# Review of an antibody Fv against a DUF370 domain-containing protein

The target is a DUF370 domain-containing protein from Bacillota.

Target sequence: MYLHIGGDVIIPFKEVVGIFDSITSDATATREFLQVSREEGFIFSATDITHVKSFIIVNDRVYLSPIACATLRKRWFSLIFSIEEL

Starting heavy (HC) and light (LC) variable domains, each numbered sequentially: VH: QVQLQESGPGLVKPSETLSLTCTVSGGSFSGYDWSWIRQPPGKGLEWIGYIYDGENTNYNPSLKSRVTISVDTAKNQFSLNLNSVTAADTAVYYCARARVMFYYPGKRGYYDPVWGQGTPVTVSS VL: DIVMTQSPLSLPVTPGEPASMSCRSSQSHSNFLDSLLLDWYLQKPGQSPQLLIYLISYRASGVSDRFSGSGSGTNFTLKISRVEAEDVGVYYCMQRLDGLYTFGPGTKVDIK

All structures and binding changes described here are computational predictions, not measurements.

## Design 1: HC Tyr104→Phe + LC Asn31→Phe + LC Leu37→Thr + LC Arg96→Phe

When these mutations are applied, binding is predicted to weaken. In the parent sequence, HC Tyr104 rests against target Phe44 and Arg61, LC Leu37 against target Ile49 and Thr50, and LC Arg96 against target Thr50. LC Asn31 only grazes the target.

The mutations remove a hydroxyl and a positive charge, shorten a hydrophobic side chain and add bulk at the rim. The variant cannot be placed reliably on the target, and no single mutation can be blamed. None is kept.

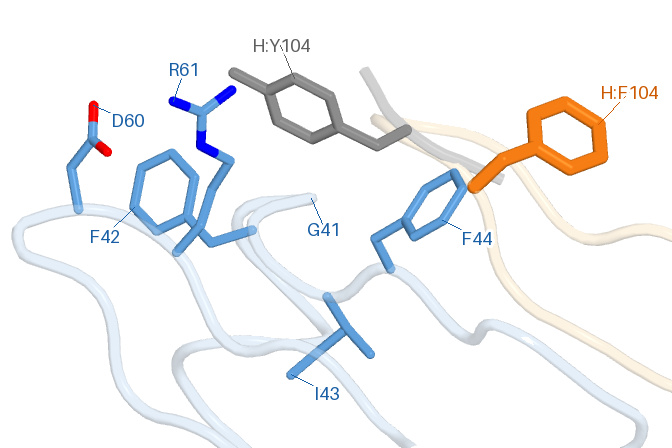
HC Tyr104→Phe is shown near target Phe42, Phe44 and Arg61, with the old side chain gray, the new one orange and target residues blue. These views use one predicted model apiece and draw its polar contacts as dashes; the discussion ignores those that don't recur across predictions.

## Design 2: HC Gly106→Arg

The HC Gly106→Arg variant is predicted to bind much like the parent sequence. Neither residue makes a lasting target contact from this CDR-H3 position, so the added charge probably has little to act on. Neighboring HC Lys107 gains contact with target Gly41 without evident benefit, and glycine stays.

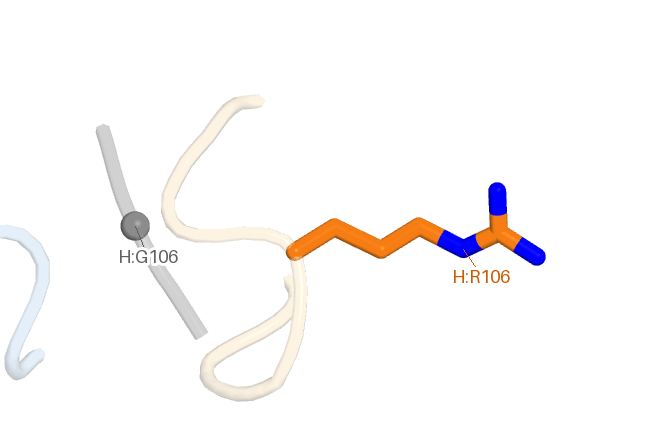
HC Gly106→Arg is shown with the old binder overlaid on the new pose and no target residue near enough to draw.

## Design 3: LC Ser30→Tyr

With LC Ser30→Tyr, the binder is expected to bind less tightly. This CDR-L1 serine hydrogen-bonds through its backbone to target Arg31. A large ring may keep the loop from presenting that backbone, although the variant's pose is too uncertain to confirm this. Serine is retained.

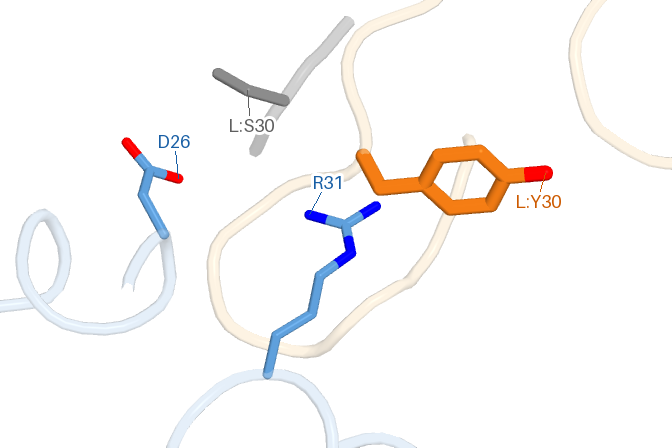
LC Ser30→Tyr is overlaid on the earlier pose beside target Asp26 and Arg31.

## Design 4: HC Tyr52→Leu + HC Ala98→Gly + HC Tyr103→Phe + LC Asn31→Ser

Modelling places this combination below the parent sequence. HC Tyr52, in CDR-H2, hydrogen-bonds to target Thr47 and lies against target His51, while the other three original residues touch the target only lightly.

A leucine side chain cannot form that bond, and glycine may loosen the base of CDR-H3. With no dependable structure for the variant, and the mutations made together, the cause remains open. The set is dropped.

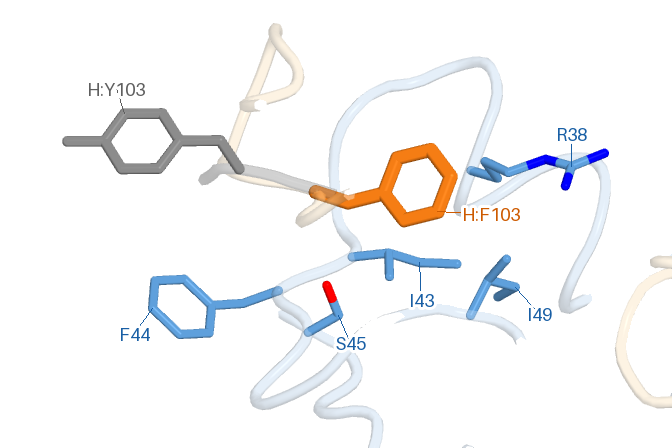
HC Tyr103→Phe is shown near target Ile43, Phe44 and Ser45.

## Design 5: LC Phe32→His

Upon LC Phe32→His, the complex is predicted to form far less readily. The CDR-L1 phenylalanine lies along a target helix, against Arg31, Leu34, Gln35 and Arg38. Histidine keeps a ring but is smaller and more polar, and probably covers the leucine and the aliphatic parts of the arginines poorly. No trustworthy pose emerges, and the mutation is discarded.

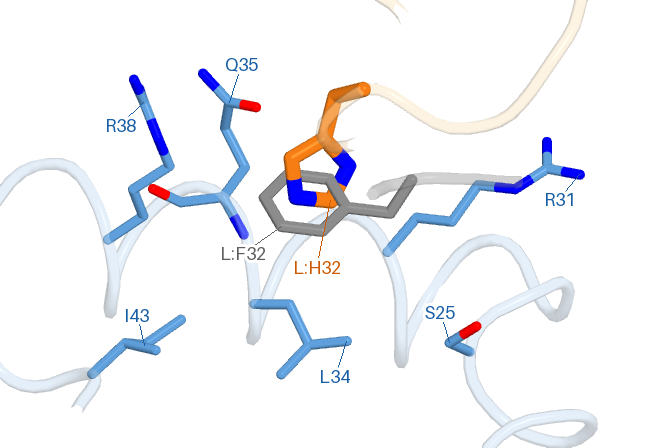
LC Phe32→His is shown with target Arg31, Leu34, Gln35 and Arg38.

## Design 6: LC Ser30→Thr

As a variant of the parent sequence, LC Ser30→Thr is modelled as an equally effective binder. The backbone hydrogen bond to target Arg31 gives way to glancing contact with target Asp26 and Arg31. Meanwhile, HC Phe102 reaches target Phe44, and LC Leu33 and Leu55 reach target Ile49, which may compensate. Set beside the tyrosine result, this suggests that the position prefers small residues. Serine stays.

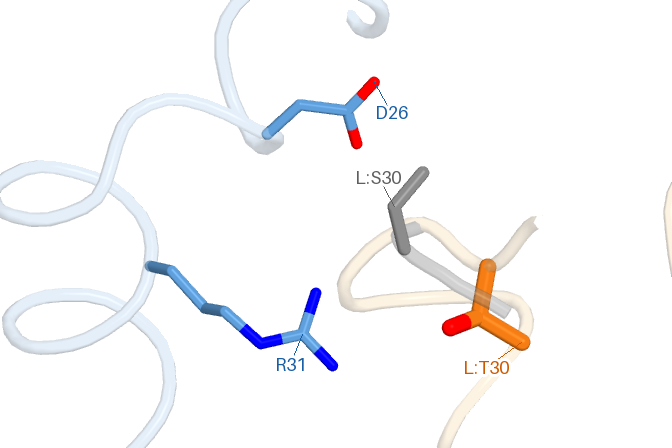
LC Ser30→Thr is shown beside target Asp26 and Arg31.

## Design 7: HC Tyr52→Lys

When HC Tyr52→Lys is applied, predicted binding stays about the same. Lysine still lies against target His51, but the hydrogen bond to target Thr47 goes, as does the packing of HC Asp33 and Tyr50 against that histidine. The bond therefore looks dispensable, and its loss alone is unlikely to explain design 4. Tyrosine is retained.

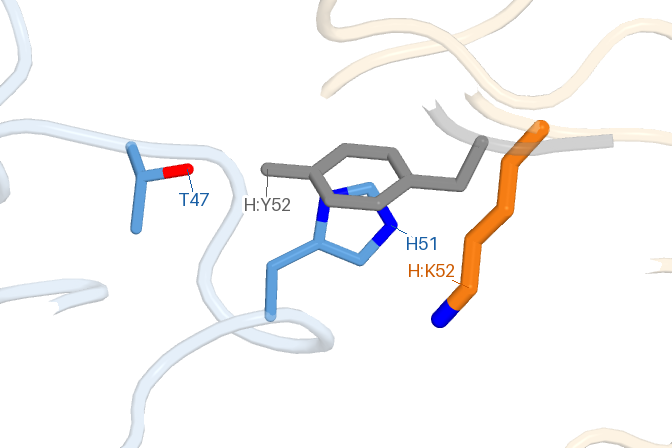
HC Tyr52→Lys is shown with target Thr47 and His51.

## Design 8: LC Leu37→Gly

The LC Leu37→Gly variant is about equal to the parent sequence in computed binding. Removing this CDR-L1 side chain gives up its contacts with target Ile49 and Thr50. However, LC Leu55 now meets target Ile49 and LC Asn31 hydrogen-bonds to target Ser25, so other residues may make up the loss. The mutation is not carried forward.

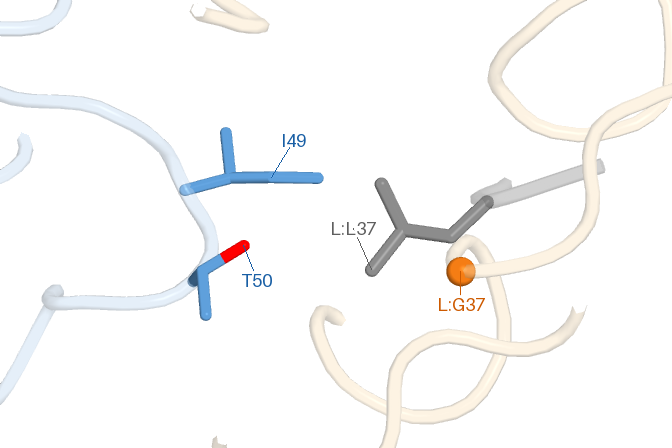
LC Leu37→Gly is shown with target Ile49 and Thr50.

## Design 9: LC Ser35→Ala

With LC Ser35→Ala, weaker binding is expected. The CDR-L1 serine only brushes target Arg31, alanine has no consistent contact, and HC Lys107 gains one with target Gly41. These small changes do not explain the loss, though the hydroxyl might help shape the loop. The parent sequence stands.

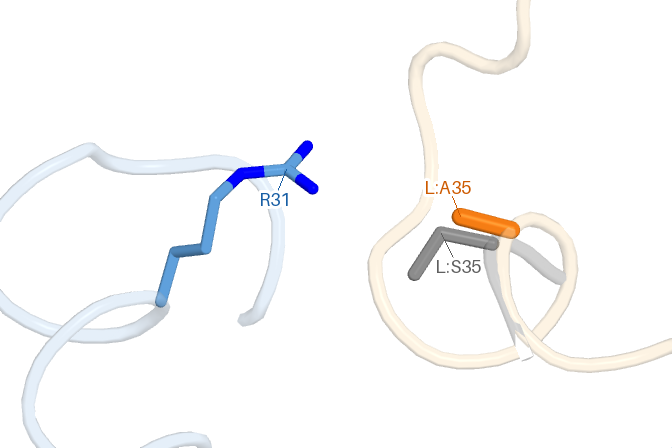
LC Ser35→Ala is shown beside target Arg31.

## Design 10: LC Leu33→Ala

The prediction for LC Leu33→Ala falls below that for the parent sequence. This CDR-L1 leucine covers a hydrophobic patch formed by target Val52 and Leu64. Alanine is probably too short to do so, though its placement is uncertain. Leucine stays.

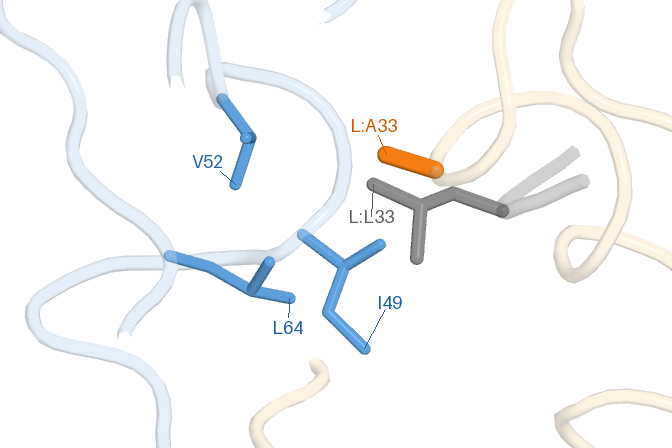
LC Leu33→Ala is shown with target Ile49, Val52 and Leu64.

## Design 11: HC Arg99→Gln

Upon HC Arg99→Gln, the complex is expected to form less readily. The CDR-H3 arginine sits against target Asp48, and glutamine is both shorter and neutral. The variant yields no reliable pose, but losing a positive charge beside the carboxylate is a plausible cause. Arginine is kept.

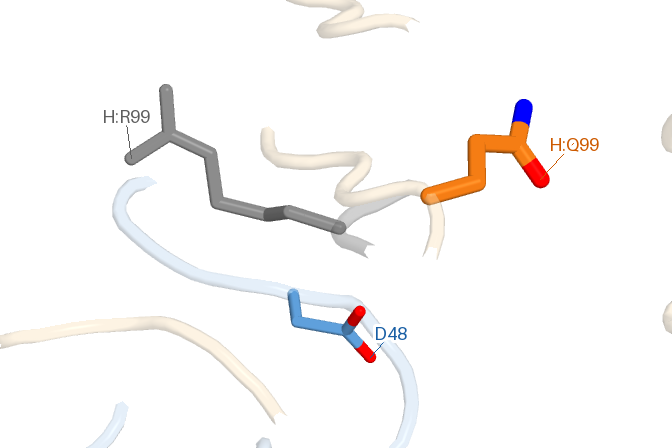
HC Arg99→Gln is overlaid on the earlier pose next to target Asp48.

## Design 12: HC Asp33→His

HC Asp33→His is predicted to be a stronger binder than the parent sequence. The CDR-H1 aspartate touches and hydrogen-bonds to target His51, but also puts a negative charge near target Asp48. Histidine preserves both interactions, removes the like charge and adds a hydrogen bond to target Thr50.

Elsewhere, HC Phe102 gains contact with target Phe44 and HC Tyr50 leaves target His51. Relief of repulsion is a likely reason for the gain and agrees with design 11. This design becomes the parent sequence.

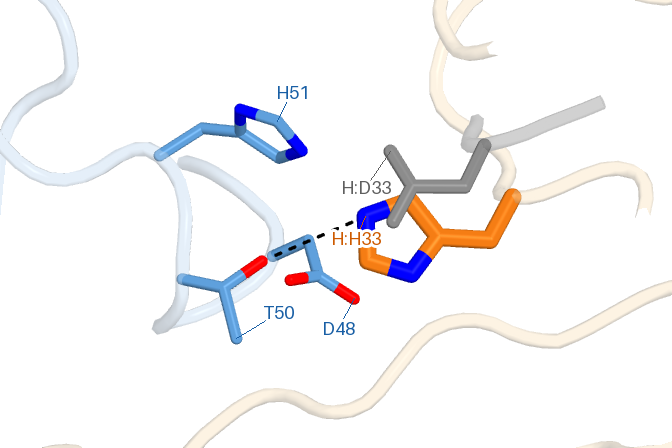
HC Asp33→His is shown with target Asp48, Thr50 and His51.

## Design 13: HC Val100→Ile + HC Gly106→Arg + LC Asp34→Gly + LC Ser35→Leu

When these mutations are applied, binding is predicted to strengthen greatly. HC Ile100 keeps valine's backbone hydrogen bonds to target Asp48 and Ile49 and its packing against the latter, while HC Arg106 just reaches target Gly41. LC position 34 trades faint contact with target Thr50 for faint contact with target Gln35 and Arg38. LC Leu35 gives up serine's hydrogen bond to target Arg31, present in this parent, and leans on target Arg38.

HC Tyr104 gains a main-chain hydrogen bond with target Ile43 and packing against target Phe42 and Arg61. HC Phe102 loses target Phe44 and Leu64, and LC Phe32 loses target Arg31. Glycine's flexibility and leucine's nonpolar surface may let CDR-L1 settle differently, but no mutation can be credited alone. All four are carried forward.

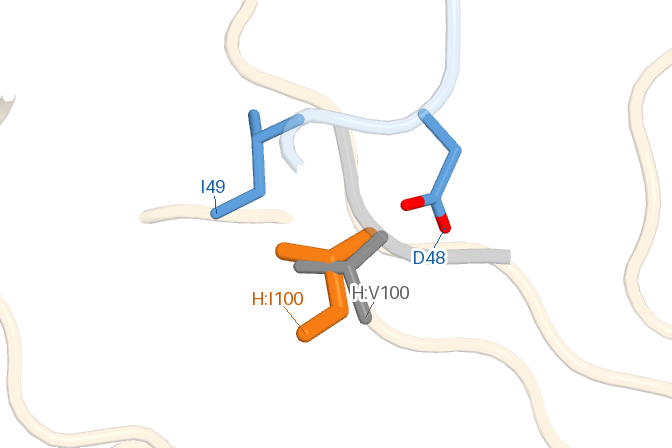
HC Val100→Ile is shown with target Asp48 and Ile49.

## Design 14: HC Ile100→Val

The HC Ile100→Val reversion is about level with the parent sequence in predicted binding. Valine makes the same backbone bonds and the same contact with target Ile49, and HC Tyr50 returns to target His51.

The extra methyl group thus seems to contribute little to design 13. Since HC Gly106→Arg is also neutral alone, albeit in an earlier parent, the LC pair is the likelier source of that gain. Isoleucine stays.

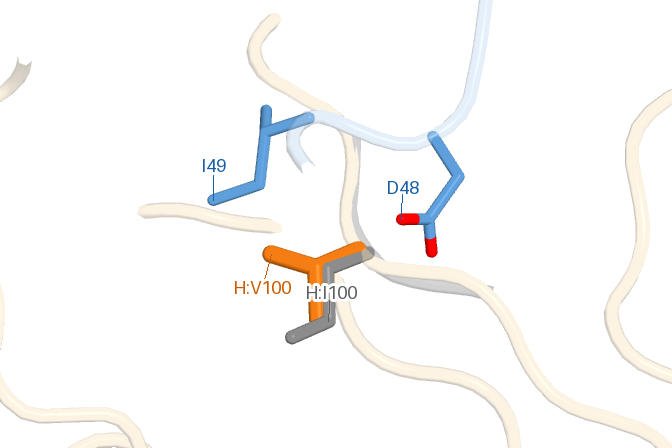
HC Ile100→Val is shown with target Asp48 and Ile49.

## Design 15: LC Phe32→Leu

With LC Phe32→Leu, the binder is expected to bind more tightly. In the current parent, the phenylalanine has shifted from the helix to target Val52 and Leu64. Leucine instead contacts target Leu34 and Val52, and HC Tyr50 regains target His51.

A branched aliphatic side chain may fit between these nonpolar residues better than a flat ring. Together with the histidine result in an earlier parent, this suggests that hydrophobicity matters more here than aromaticity. The mutation joins the parent sequence.

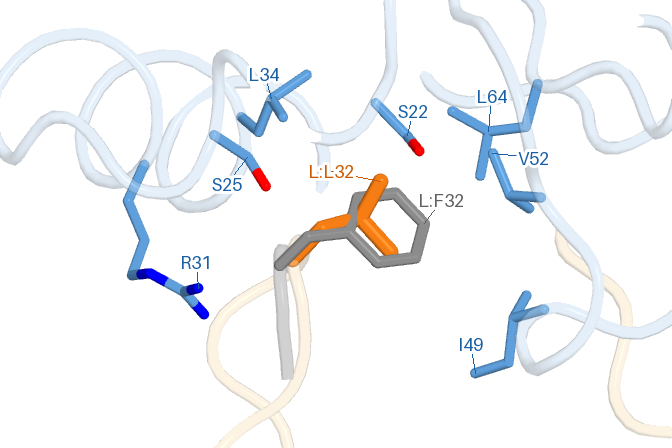
LC Phe32→Leu is shown among target Leu34, Ile49, Val52 and Leu64.

## Design 16: HC Tyr103→Pro

Modelling puts HC Tyr103→Pro below the parent sequence. The CDR-H3 tyrosine now rests on target Phe44, whereas proline only skims target Ile43. Lost aromatic packing is a likely cost, and proline may also strain a segment that pairs with the target strand on both sides of it. Tyrosine is retained.

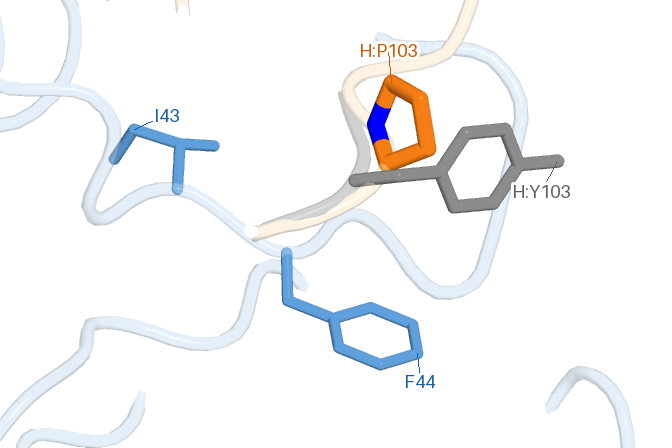
HC Tyr103→Pro is shown with target Ile43 and Phe44.

## HC Asp33→His + HC Val100→Ile + HC Gly106→Arg + LC Phe32→Leu + LC Asp34→Gly + LC Ser35→Leu

Design 15, which carries these mutations, is the best overall. It is predicted to bind far better than the starting design, and its interface is modelled with confidence.

Final sequence: VH: QVQLQESGPGLVKPSETLSLTCTVSGGSFSGYHWSWIRQPPGKGLEWIGYIYDGENTNYNPSLKSRVTISVDTAKNQFSLNLNSVTAADTAVYYCARARIMFYYPRKRGYYDPVWGQGTPVTVSS VL: DIVMTQSPLSLPVTPGEPASMSCRSSQSHSNLLGLLLLDWYLQKPGQSPQLLIYLISYRASGVSDRFSGSGSGTNFTLKISRVEAEDVGVYYCMQRLDGLYTFGPGTKVDIK

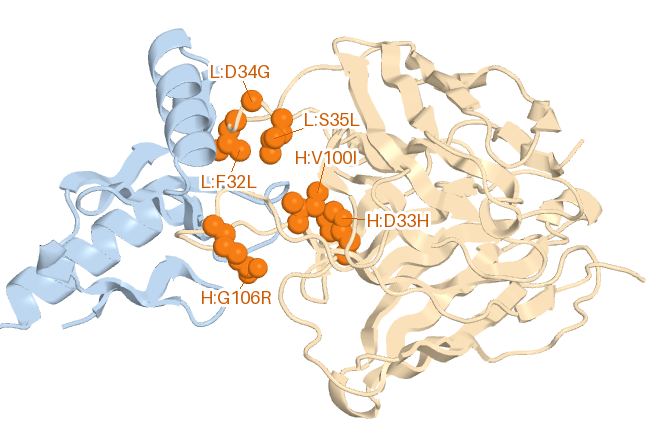
The final complex is shown with the target pale blue, the binder pale orange and the side chains that differ from the start as orange spheres.

## What the target wants from a binder

The predictions favor a CDR-H3 whose backbone pairs with the target: HC position 100 with target Ile49, HC Phe102 with target Ser45, and HC Tyr104 with target Ile43. Valine and isoleucine serve equally at HC 100. Aromatic residues at HC 102 to 104 cover the target strand, though only 103 is tested alone.

Around target Asp48, they favor positive or non-acidic neighbors: arginine at HC 99 and histidine at HC 33, with LC Arg96 forming a salt bridge in the final model. In CDR-L1, they favor a small residue at LC 30, leucines at LC 32 and 33, and probably LC Gly34 together with Leu35. HC 52, HC 106 and LC 37 each tolerate a substitution in the starting design.

The changes to avoid, by these predictions, are an acid near target Asp48, a bulky ring at LC 30, a polar residue at LC 32, alanine at LC 33 or 35, and proline at HC 103.